# Minibinder design against an Albimonas response regulator receiver domain-containing protein

Target sequence: MTEETPFRILLVEDNEDHAELIMEILEDASARVDVRRCCDGEAALAHLAGARQDPAAHLPDLVLLDLDMPRMDGFQTLSAIKSDPRMRRIPVVILTTSRARQDVARALDGHANSYVCKTADFSALEALLAEVRRYWTRANLRPGPILGDAVGA

Starting design: QEEREKFKKSFKERLEELEENIDGLKILSVEADEENNSATVELELDDKKYTMHVFAVPGGDGGDYSWIFHFHNQ

Structure prediction before any mutation:
């Protein structure tokens, strides 16, 4: 990771208060993080499509996809990202307050890269987001996901 | 320690819940790291194998753990 390149996060979250909290946590943890918000899946997909075609725009390094929007919209967004060869390499981390077990299977089947059961507890949310960032920042400087255990976590 | 026992119990319950409630999901192996509230789980869903890295964060005032699952393709 170079000093010149921020870690770019696209946050997909329709609740402005939740979005502001998540962005504050992520940006306070590191000045090297750039968070952009889209308020729904349609806006996120339009942003990704535009960034893919515009040399002046940058694709995000990570998508945080909040399922506390209408769930069909969230999983539809995941599917659209993961079916496009140019976008499917971008890690998609699902955020949800739901304890719904079937959503974990649906996330696996949809090729989500992480699933986070977030909480209203601020300190727990900070720790969850820090772990997500730590995990996927390490992936930013390496080709694709590791296809075995040789390189470690 | 009492906290390691709490993690063990919660983790076991969470894995059992996943296996019981998700058709086609089968836990193949578990390697827990109780000192770091984490584990590596090998699982199968509909004949596809995954490595899942699990992290747990304690709730604030003694609430249930919050969970992160990181999925790796085979």
């Amino acid at each position: 990771m170079t000093e010149e390149t921020p870690f770019r996060i696209l946050l997909v979250e329709d609740n402005e208060d939740h979005a502001e909290l998540i962005m504050e946590i992520l940006e306070d943890a590191s000045a090297r993080v750039d968070v952009r918000r889209c308020c729904d899946g349609e806006a996120a997909l339009a942003h990704l499509a535009g960034a893919r075609q515009d040399p002046a725009a940058h694709l995000p390094d990570l998508v945080l996809l909040d399922l506390d929007m209408p769930r069909m919209d969230g999983f539809q967004t995941l599917s659209a990202i993961k079916s496009d060869p140019r976008m499917r390499r971008i890690p998609v981390v699902i955020l949800t307050t739901s304890r719904a077990r079937q959503d974990v299977a649906r996330a696996l089947d949809g090729h989500a890269n992480s699933y986070v059961c977030k909480t209203a507890d601020f300190s727990a949310l900070e720790a969850l987001l820090a772990e997500v960032r730590r995990y996927w920042t390490r992936a930013n400087l390496r080709p694709g996901p590791i296809l075995g255990d040789a390189v470690g976590a | 320690q009492e906290e390691r026992e709490k993690f063990k119990k919660s983790f076991k319950e969470r894995l059992e819940e996943l296996e019981e409630n998700i058709d086609g999901l089968k836990i193949l192996s578990v390697e827990a790291d109780e000192e770091n509230n984490s584990a590596t789980v090998e699982l199968e869903l509909d004949d596809k194998k995954y490595t899942m890295h699990v992290f747990a964060v304690p709730g604030g005032d003694g609430g249930d753990y919050s969970w992160i699952f990181h999925f790796h393709n085979q």

All structures and effects on binding described here are computed predictions, not measurements.

## 1. L18I, V57R and F71L

With L18I, V57R and F71L, the design ranks far lower than the start. No reliable complex emerges. In the starting binder, Leu18 touches target Val104, Val57 sits against target Ala124, Ala127 and Leu128, and Phe71 covers target Leu108 and Tyr115. A charged arginine may suit the nonpolar patch poorly, but the effects cannot be separated.

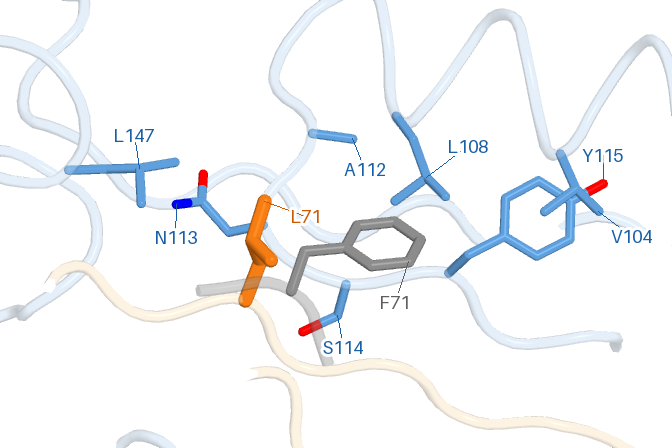
F71L near target Val104, Leu108 and Tyr115, with the old side chain gray, the new one orange and target residues blue. These views use one predicted model apiece and draw its polar contacts as dashes; the text counts only contacts that most of the models share.

## 2. F55Y, F69A and F71H

Combining F55Y, F69A and F71H gives a much poorer predicted binder. Its placement is uncertain. Originally, binder Phe55 rests on target Glu131, while Phe69 and Phe71 in the binder's fourth strand form backbone hydrogen bonds to target Tyr115 and Asn113. Alanine and histidine plausibly strip nonpolar cover from this strand pairing.

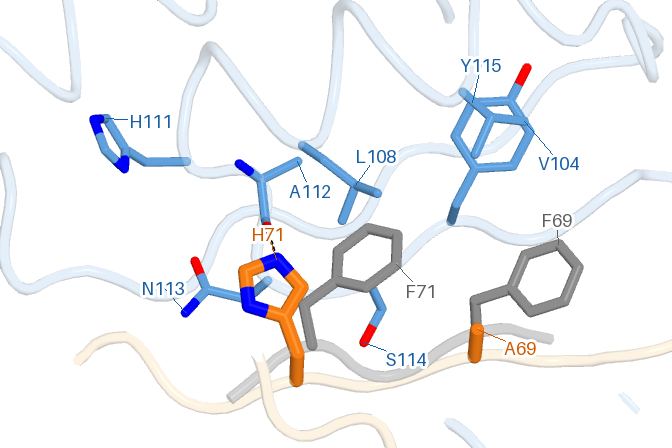
F71H and F69A beside target Leu108, Asn113 and Tyr115.

## 3. G59Y and F71M

The modelled interaction gets weaker with G59Y and F71M. Binder Gly59 only grazes target Asp121, whereas Tyr59 reaches target Ala124. Binder Met71 keeps the backbone bond and most of phenylalanine's contacts, but no longer packs against target Asn113. Flexible methionine may fill this site less well, or the binder's loop may need glycine's freedom.

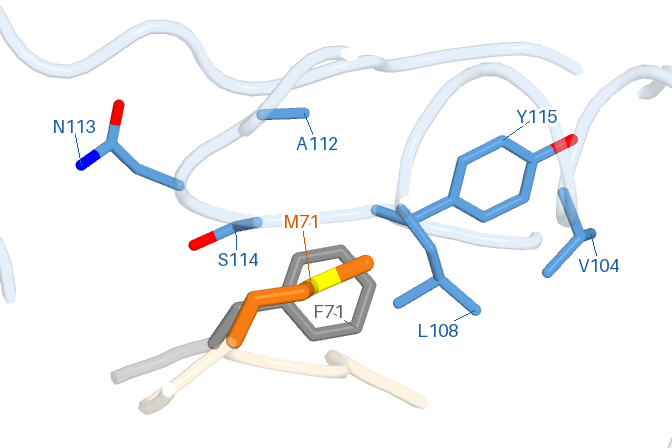
F71M among target Leu108, Asn113, Ser114 and Tyr115.

## 4. Y50L, G60Y and H70F

Y50L, G60Y and H70F together drop the design far down the ranking. The model finds no dependable arrangement. Beforehand, binder Tyr50 contacts target Leu108, the Gly60 backbone bonds to target Asp121, and His70 bonds to target Ser114 while leaning on Tyr135. Phenylalanine cannot make that side-chain hydrogen bond, one possible cause among several.

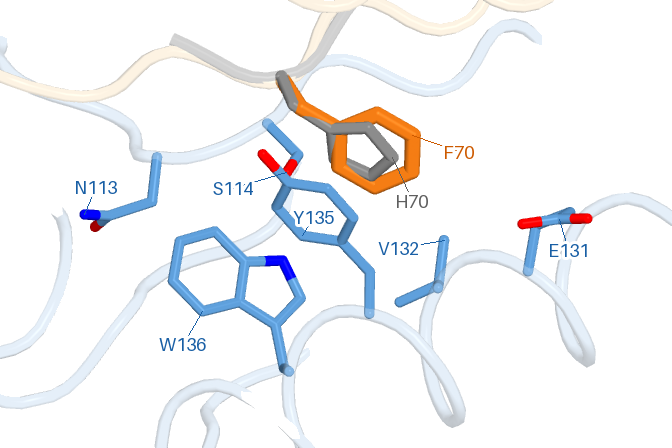
H70F near target Ser114, Glu131 and Tyr135.

## 5. L45Y and F71E

After L45Y and F71E, the predicted interaction is much weaker. The binder cannot be placed with confidence. Its original Leu45 and Phe71 both touch target Leu108. Burying glutamate's charge against a leucine would be costly, which makes F71E a likely suspect, though L45Y may contribute.

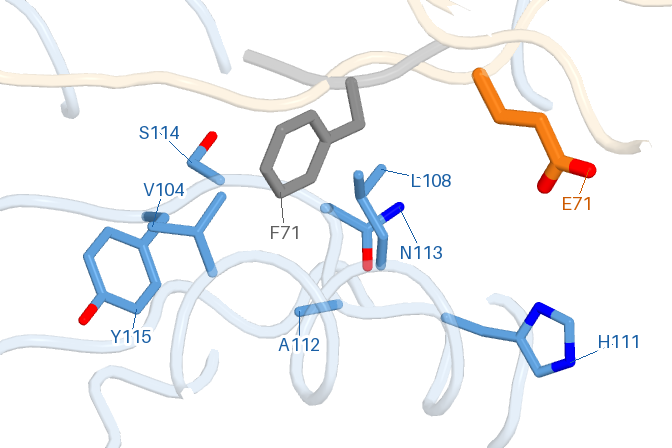
F71E near target Leu108 and Tyr115, with the variant superimposed on the earlier design's pose.

## 6. L45F and S66Q

L45F with S66Q makes a better predicted binder. Binder Leu45 touches target Leu108, and the larger Phe45 extends along that helix to Ala105 and Asp109. Binder Gln66 keeps serine's contact with target Leu128, adds Thr119, and hydrogen-bonds to the backbone of target Ala124. Both side chains seem to gain from greater reach, although neither is tested alone. Both are carried forward in what is now the best design so far.

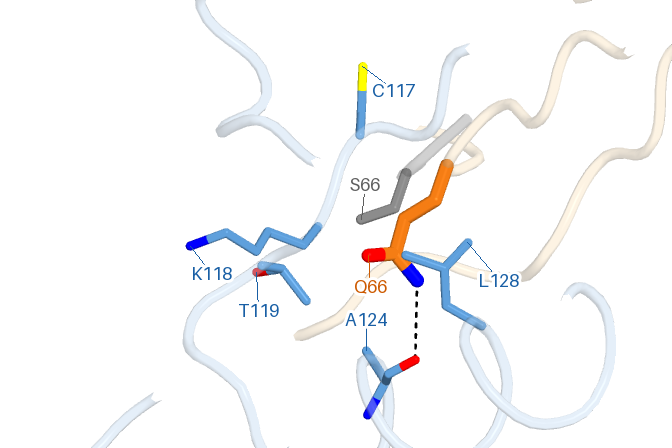
S66Q beside target Thr119, Ala124 and Leu128.

## 7. L18V, I22W and F55T

Adding L18V, I22W and F55T ranks lower than the best design so far. The shorter binder Val18 loses target Val104. Binder Trp22 keeps Val104, trades target Ala105 for Arg101, and bonds to the target's Arg99 backbone. Binder Thr55 retains target Glu131 but loses Tyr135, and binder Phe69 stops packing on target Tyr115. The lost packing apparently outweighs the gains, including binder Phe71's new contacts with target Ala107 and Ala112.

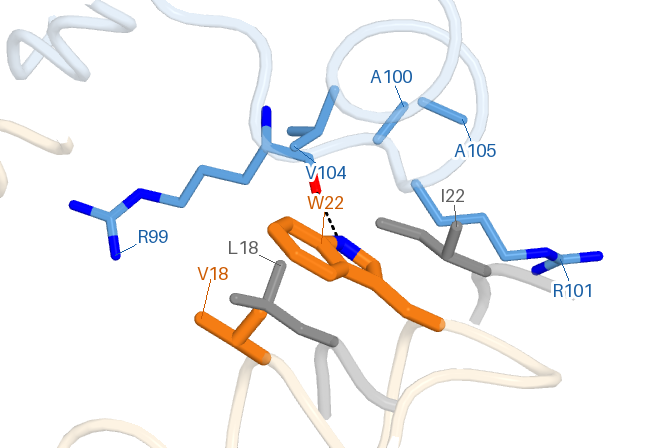
I22W and L18V near target Arg99, Arg101, Val104 and Ala105.

## 8. E17Y and L18Y

The pair E17Y and L18Y weakens the modelled interaction. Binder Tyr17, like the glutamate it replaces, only brushes target Arg101, and Tyr18 keeps leucine's contact with target Val104. Binder Gln66 even gains a hydrogen bond to target Thr119. These contacts do not explain the decline, though removing a negative charge near an arginine might matter.

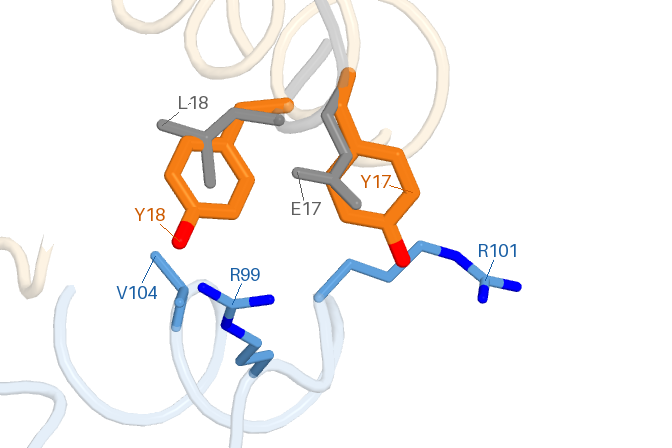
L18Y and E17Y facing target Arg99, Arg101 and Val104.

## 9. E17Y and E35Y

E17Y paired with E35Y yields a poorer predicted binder. Binder Tyr17 skims target Arg99 as well as Arg101, and binder position 35 has no lasting target contact before or after. The new rings find little to cover, while binder Gln66 loses its bond to the target's Ala124 backbone, perhaps an indirect cost.

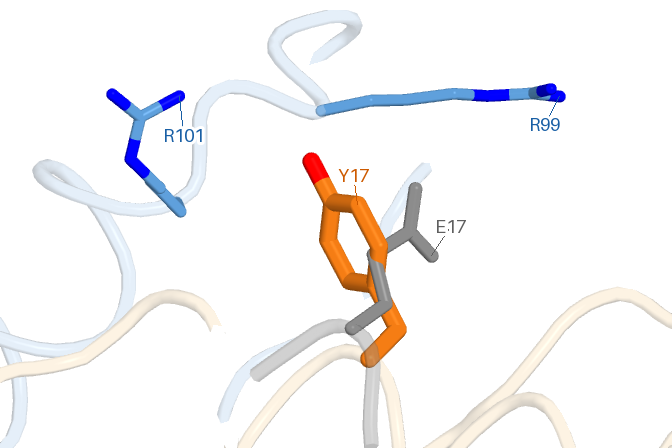
E17Y near target Arg99 and Arg101.

## 10. V57F and F69L

The design ranks lower with V57F and F69L. Binder Phe57 keeps valine's contacts with target Ala127 and Leu128 and adds Glu131. Binder Leu69 preserves both the backbone bond and the packing with target Tyr115, but Gln66 loses its bond to target Ala124. The bulkier Phe57 may disturb the neighboring strand, or leucine may match the tyrosine ring less well.

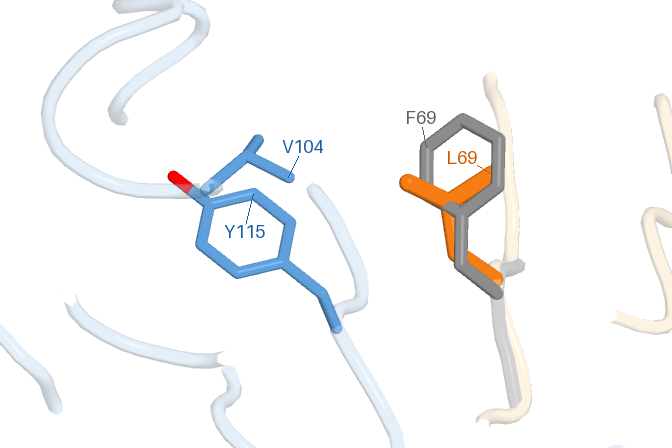
F69L beside target Val104 and Tyr115.

## 11. R14E, L18Y and E35Y

R14E, L18Y and E35Y leave the predicted interaction about the same. Binder Glu14 makes glancing contact with target Arg99, where Arg14 had no steady partner. Binder Tyr18 adds target Arg101 to Val104, Tyr35 stays out of contact, and the binder's Tyr65 backbone gains a bond to target Arg99. Set beside steps 8 and 9, this suggests either that E17Y is the costly substitution there or that R14E compensates here. The best design so far is unchanged.

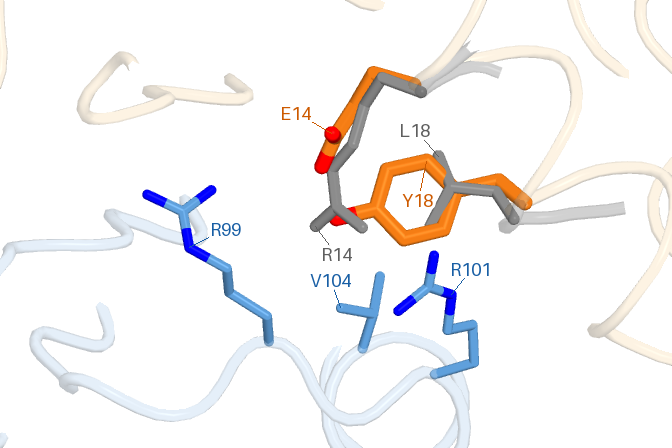
L18Y and R14E near target Arg99, Arg101 and Val104.

## 12. L18K and F55L

With L18K and F55L, the modelled interaction gets much weaker. Binder Lys18 loses target Val104, as does binder Ile22. Binder Leu55 still touches target Glu131 but misses Tyr135, as threonine does in step 7. Packing thus thins on both sides of the paired strands, and lysine's positive charge is probably unwelcome near target Arg99 and Arg101.

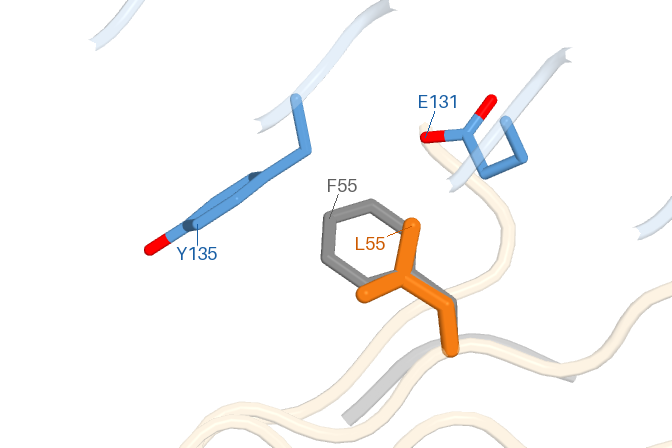
F55L beside target Glu131 and Tyr135.

## 13. E17Y, W67F and F69N

A much poorer predicted binder results from E17Y, W67F and F69N. Binder position 17 stays marginal to target Arg101. Binder Phe67 loses tryptophan's backbone bond to target Cys117, Asn69 loses both bond and packing with target Tyr115, and Gln66 lets go of target Thr119 and Ala124. The strand pairing appears to loosen, and new bonds from binder His70 to target Glu131 and Trp136 do not make up for it.

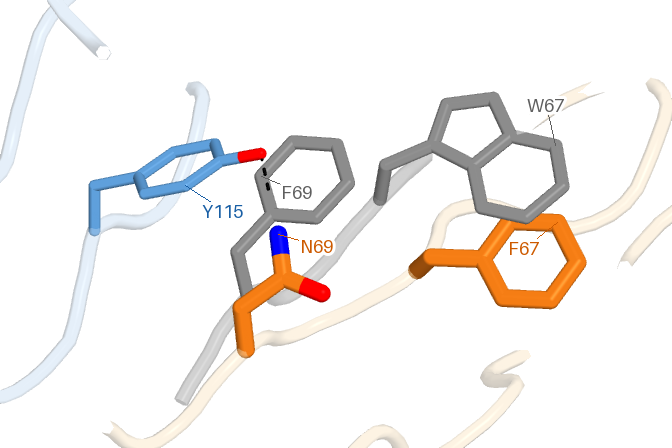
F69N and W67F near target Tyr115.

## 14. I22L and V57P

I22L and V57P lower the ranking. Binder Leu22 keeps target Ala105 but loses Val104, and Pro57 gives up valine's contacts with target Ala127 and Leu128. Binder Phe71 also slips off target Ser114 and Tyr115. Proline lacks a backbone NH and may distort the binder's third strand, which could account for that distant loss.

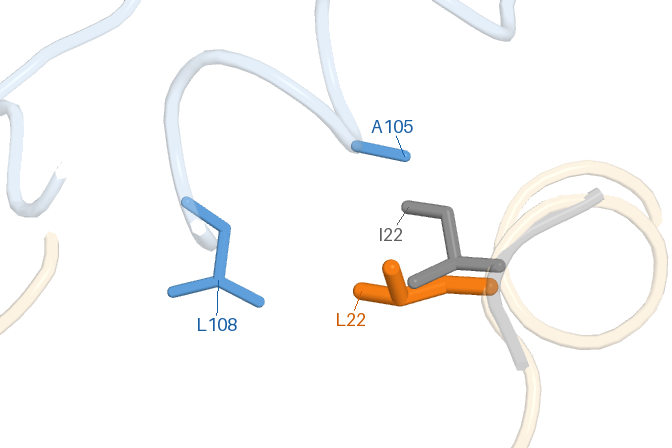
I22L near target Ala105 and Leu108, with the old binder superimposed on the new pose.

## 15. Y50F and F69N

Y50F plus F69N makes the modelled interaction far weaker. Binder Phe50 has only a light touch on target Leu108, where tyrosine packed against it. Binder Asn69 keeps the backbone bond to target Tyr115 but loses the packing, and binder Trp67 loses its bond to target Cys117. As in step 13, a small polar residue at 69 accompanies a frayed pairing, suggesting that the phenyl ring helps hold the strands together.

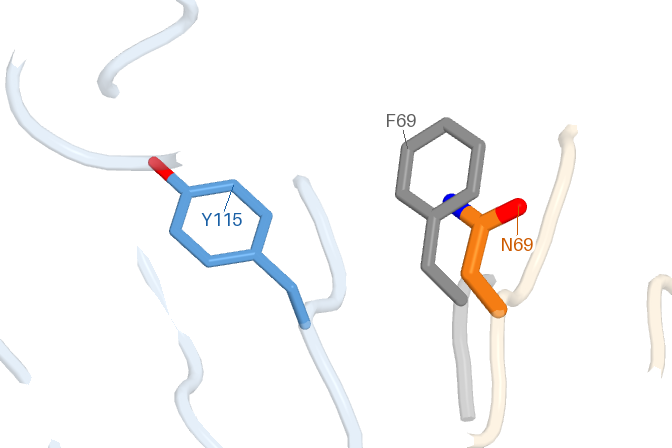
F69N next to target Tyr115.

## 16. E17W, V57Y and H70I

The design carrying E17W, V57Y and H70I ranks far lower. It has no trustworthy bound structure. In the best design so far, binder Glu17 grazes target Arg101, Val57 fits against target Ala127 and Leu128, and His70 engages target Ser114 and Tyr135. Isoleucine, like phenylalanine in step 4, cannot supply histidine's hydrogen bond, though the added aromatic bulk could also be responsible.

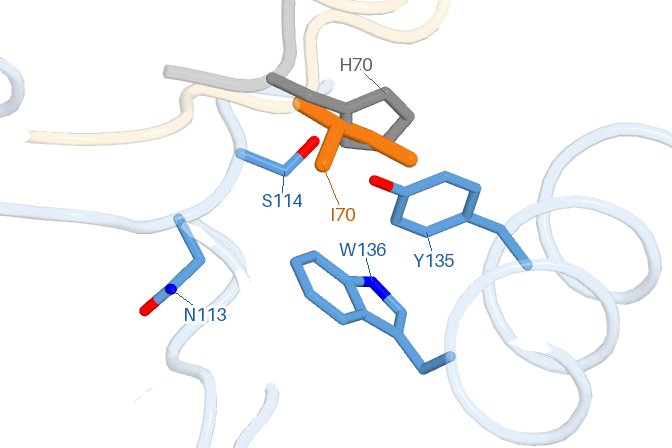
H70I among target Asn113, Ser114, Tyr135 and Trp136.

## 17. I22M, G60S and F69Q

Introducing I22M, G60S and F69Q gives a far poorer predicted binder. Binder Met22 retains target Val104 and Ala105. Binder Ser60 hydrogen-bonds to target Asp121, which glycine only skirted, and Val57 gains target Ala124. However, the binder shifts position, and Gln69 keeps only the backbone bond to target Tyr115. Lost packing on that tyrosine again seems a likely cost.

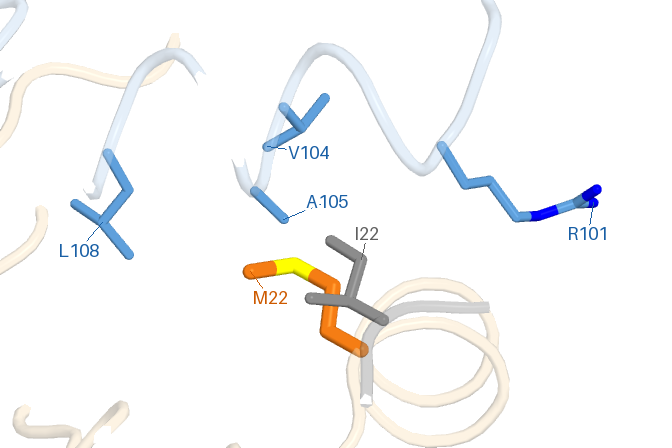
I22M near target Arg101, Val104, Ala105 and Leu108.

## 18. N21V, T40L and N73Y

The modelled interaction gets stronger with N21V, T40L and N73Y. Binder Asn73 has no stable target contact, whereas Tyr73 lies against target Leu108, His111 and Ala112 and bonds to the Ala112 backbone. Binder Val21 rests on target Arg99, where asparagine only brushed Arg101, and position 40 stays off the interface.

Binder Phe45 leaves target Asp109 for Arg101 and Val104, and binder Asp46 escapes the like charge of target Asp109. Tyrosine's mix of ring surface and hydrogen bonding looks valuable, but no variant isolates it. All three substitutions are kept.

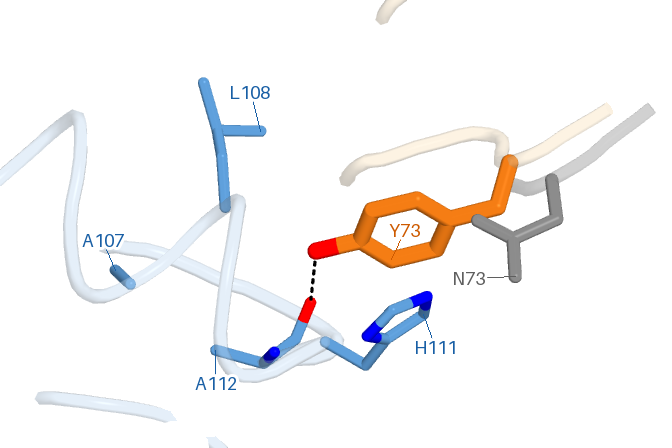
N73Y beside target Ala107, Leu108, His111 and Ala112.

## The final design and what the target favors

The design from step 18 is the best overall. It carries N21V, T40L, L45F, S66Q and N73Y, ranks far higher than the start, and has a confidently predicted interface.

Final design: QEEREKFKKSFKERLEELEEVIDGLKILSVEADEENNSALVELEFDDKKYTMHVFAVPGGDGGDYQWIFHFHYQ

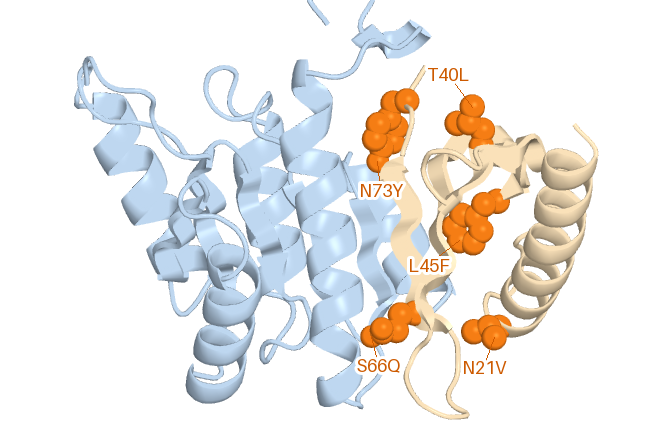
The final complex, with the target pale blue, the binder pale orange and the side chains that differ from the start as orange spheres.

The predictions favor a binder strand paired with the target's strand, with the backbones of binder Trp67, Phe69 and Phe71 bonding to target Cys117, Tyr115 and Asn113. Large nonpolar side chains, preferably aromatic, seem to support this pairing. Binder His70 suits a more polar spot by target Ser114 and Tyr135.

On one flank, target Leu108 and its neighbors take hydrophobic cover from binder Phe45, Tyr50, Met52, Phe71 and Tyr73. Nearby, binder Val21 and Ile22 lie against target Arg99, and acidic Asp46 forms a salt bridge with target Arg101. On the other flank, binder Phe55 reaches target Tyr135, while compact Val57 and Ile68 cover target Leu128. Binder position 66 appears to suit a long polar side chain that can bond to the backbone of target Thr119 and Ala124.

Since substitutions always come in groups, the cautions are inferences. The predictions disfavor small or polar residues at binder positions 69 and 71, nonpolar replacements for His70, smaller side chains at 55, bulk or proline at 57, and positive charge at 18. Aromatic rings at 17 and 35, which find little target surface to cover, show no predicted benefit.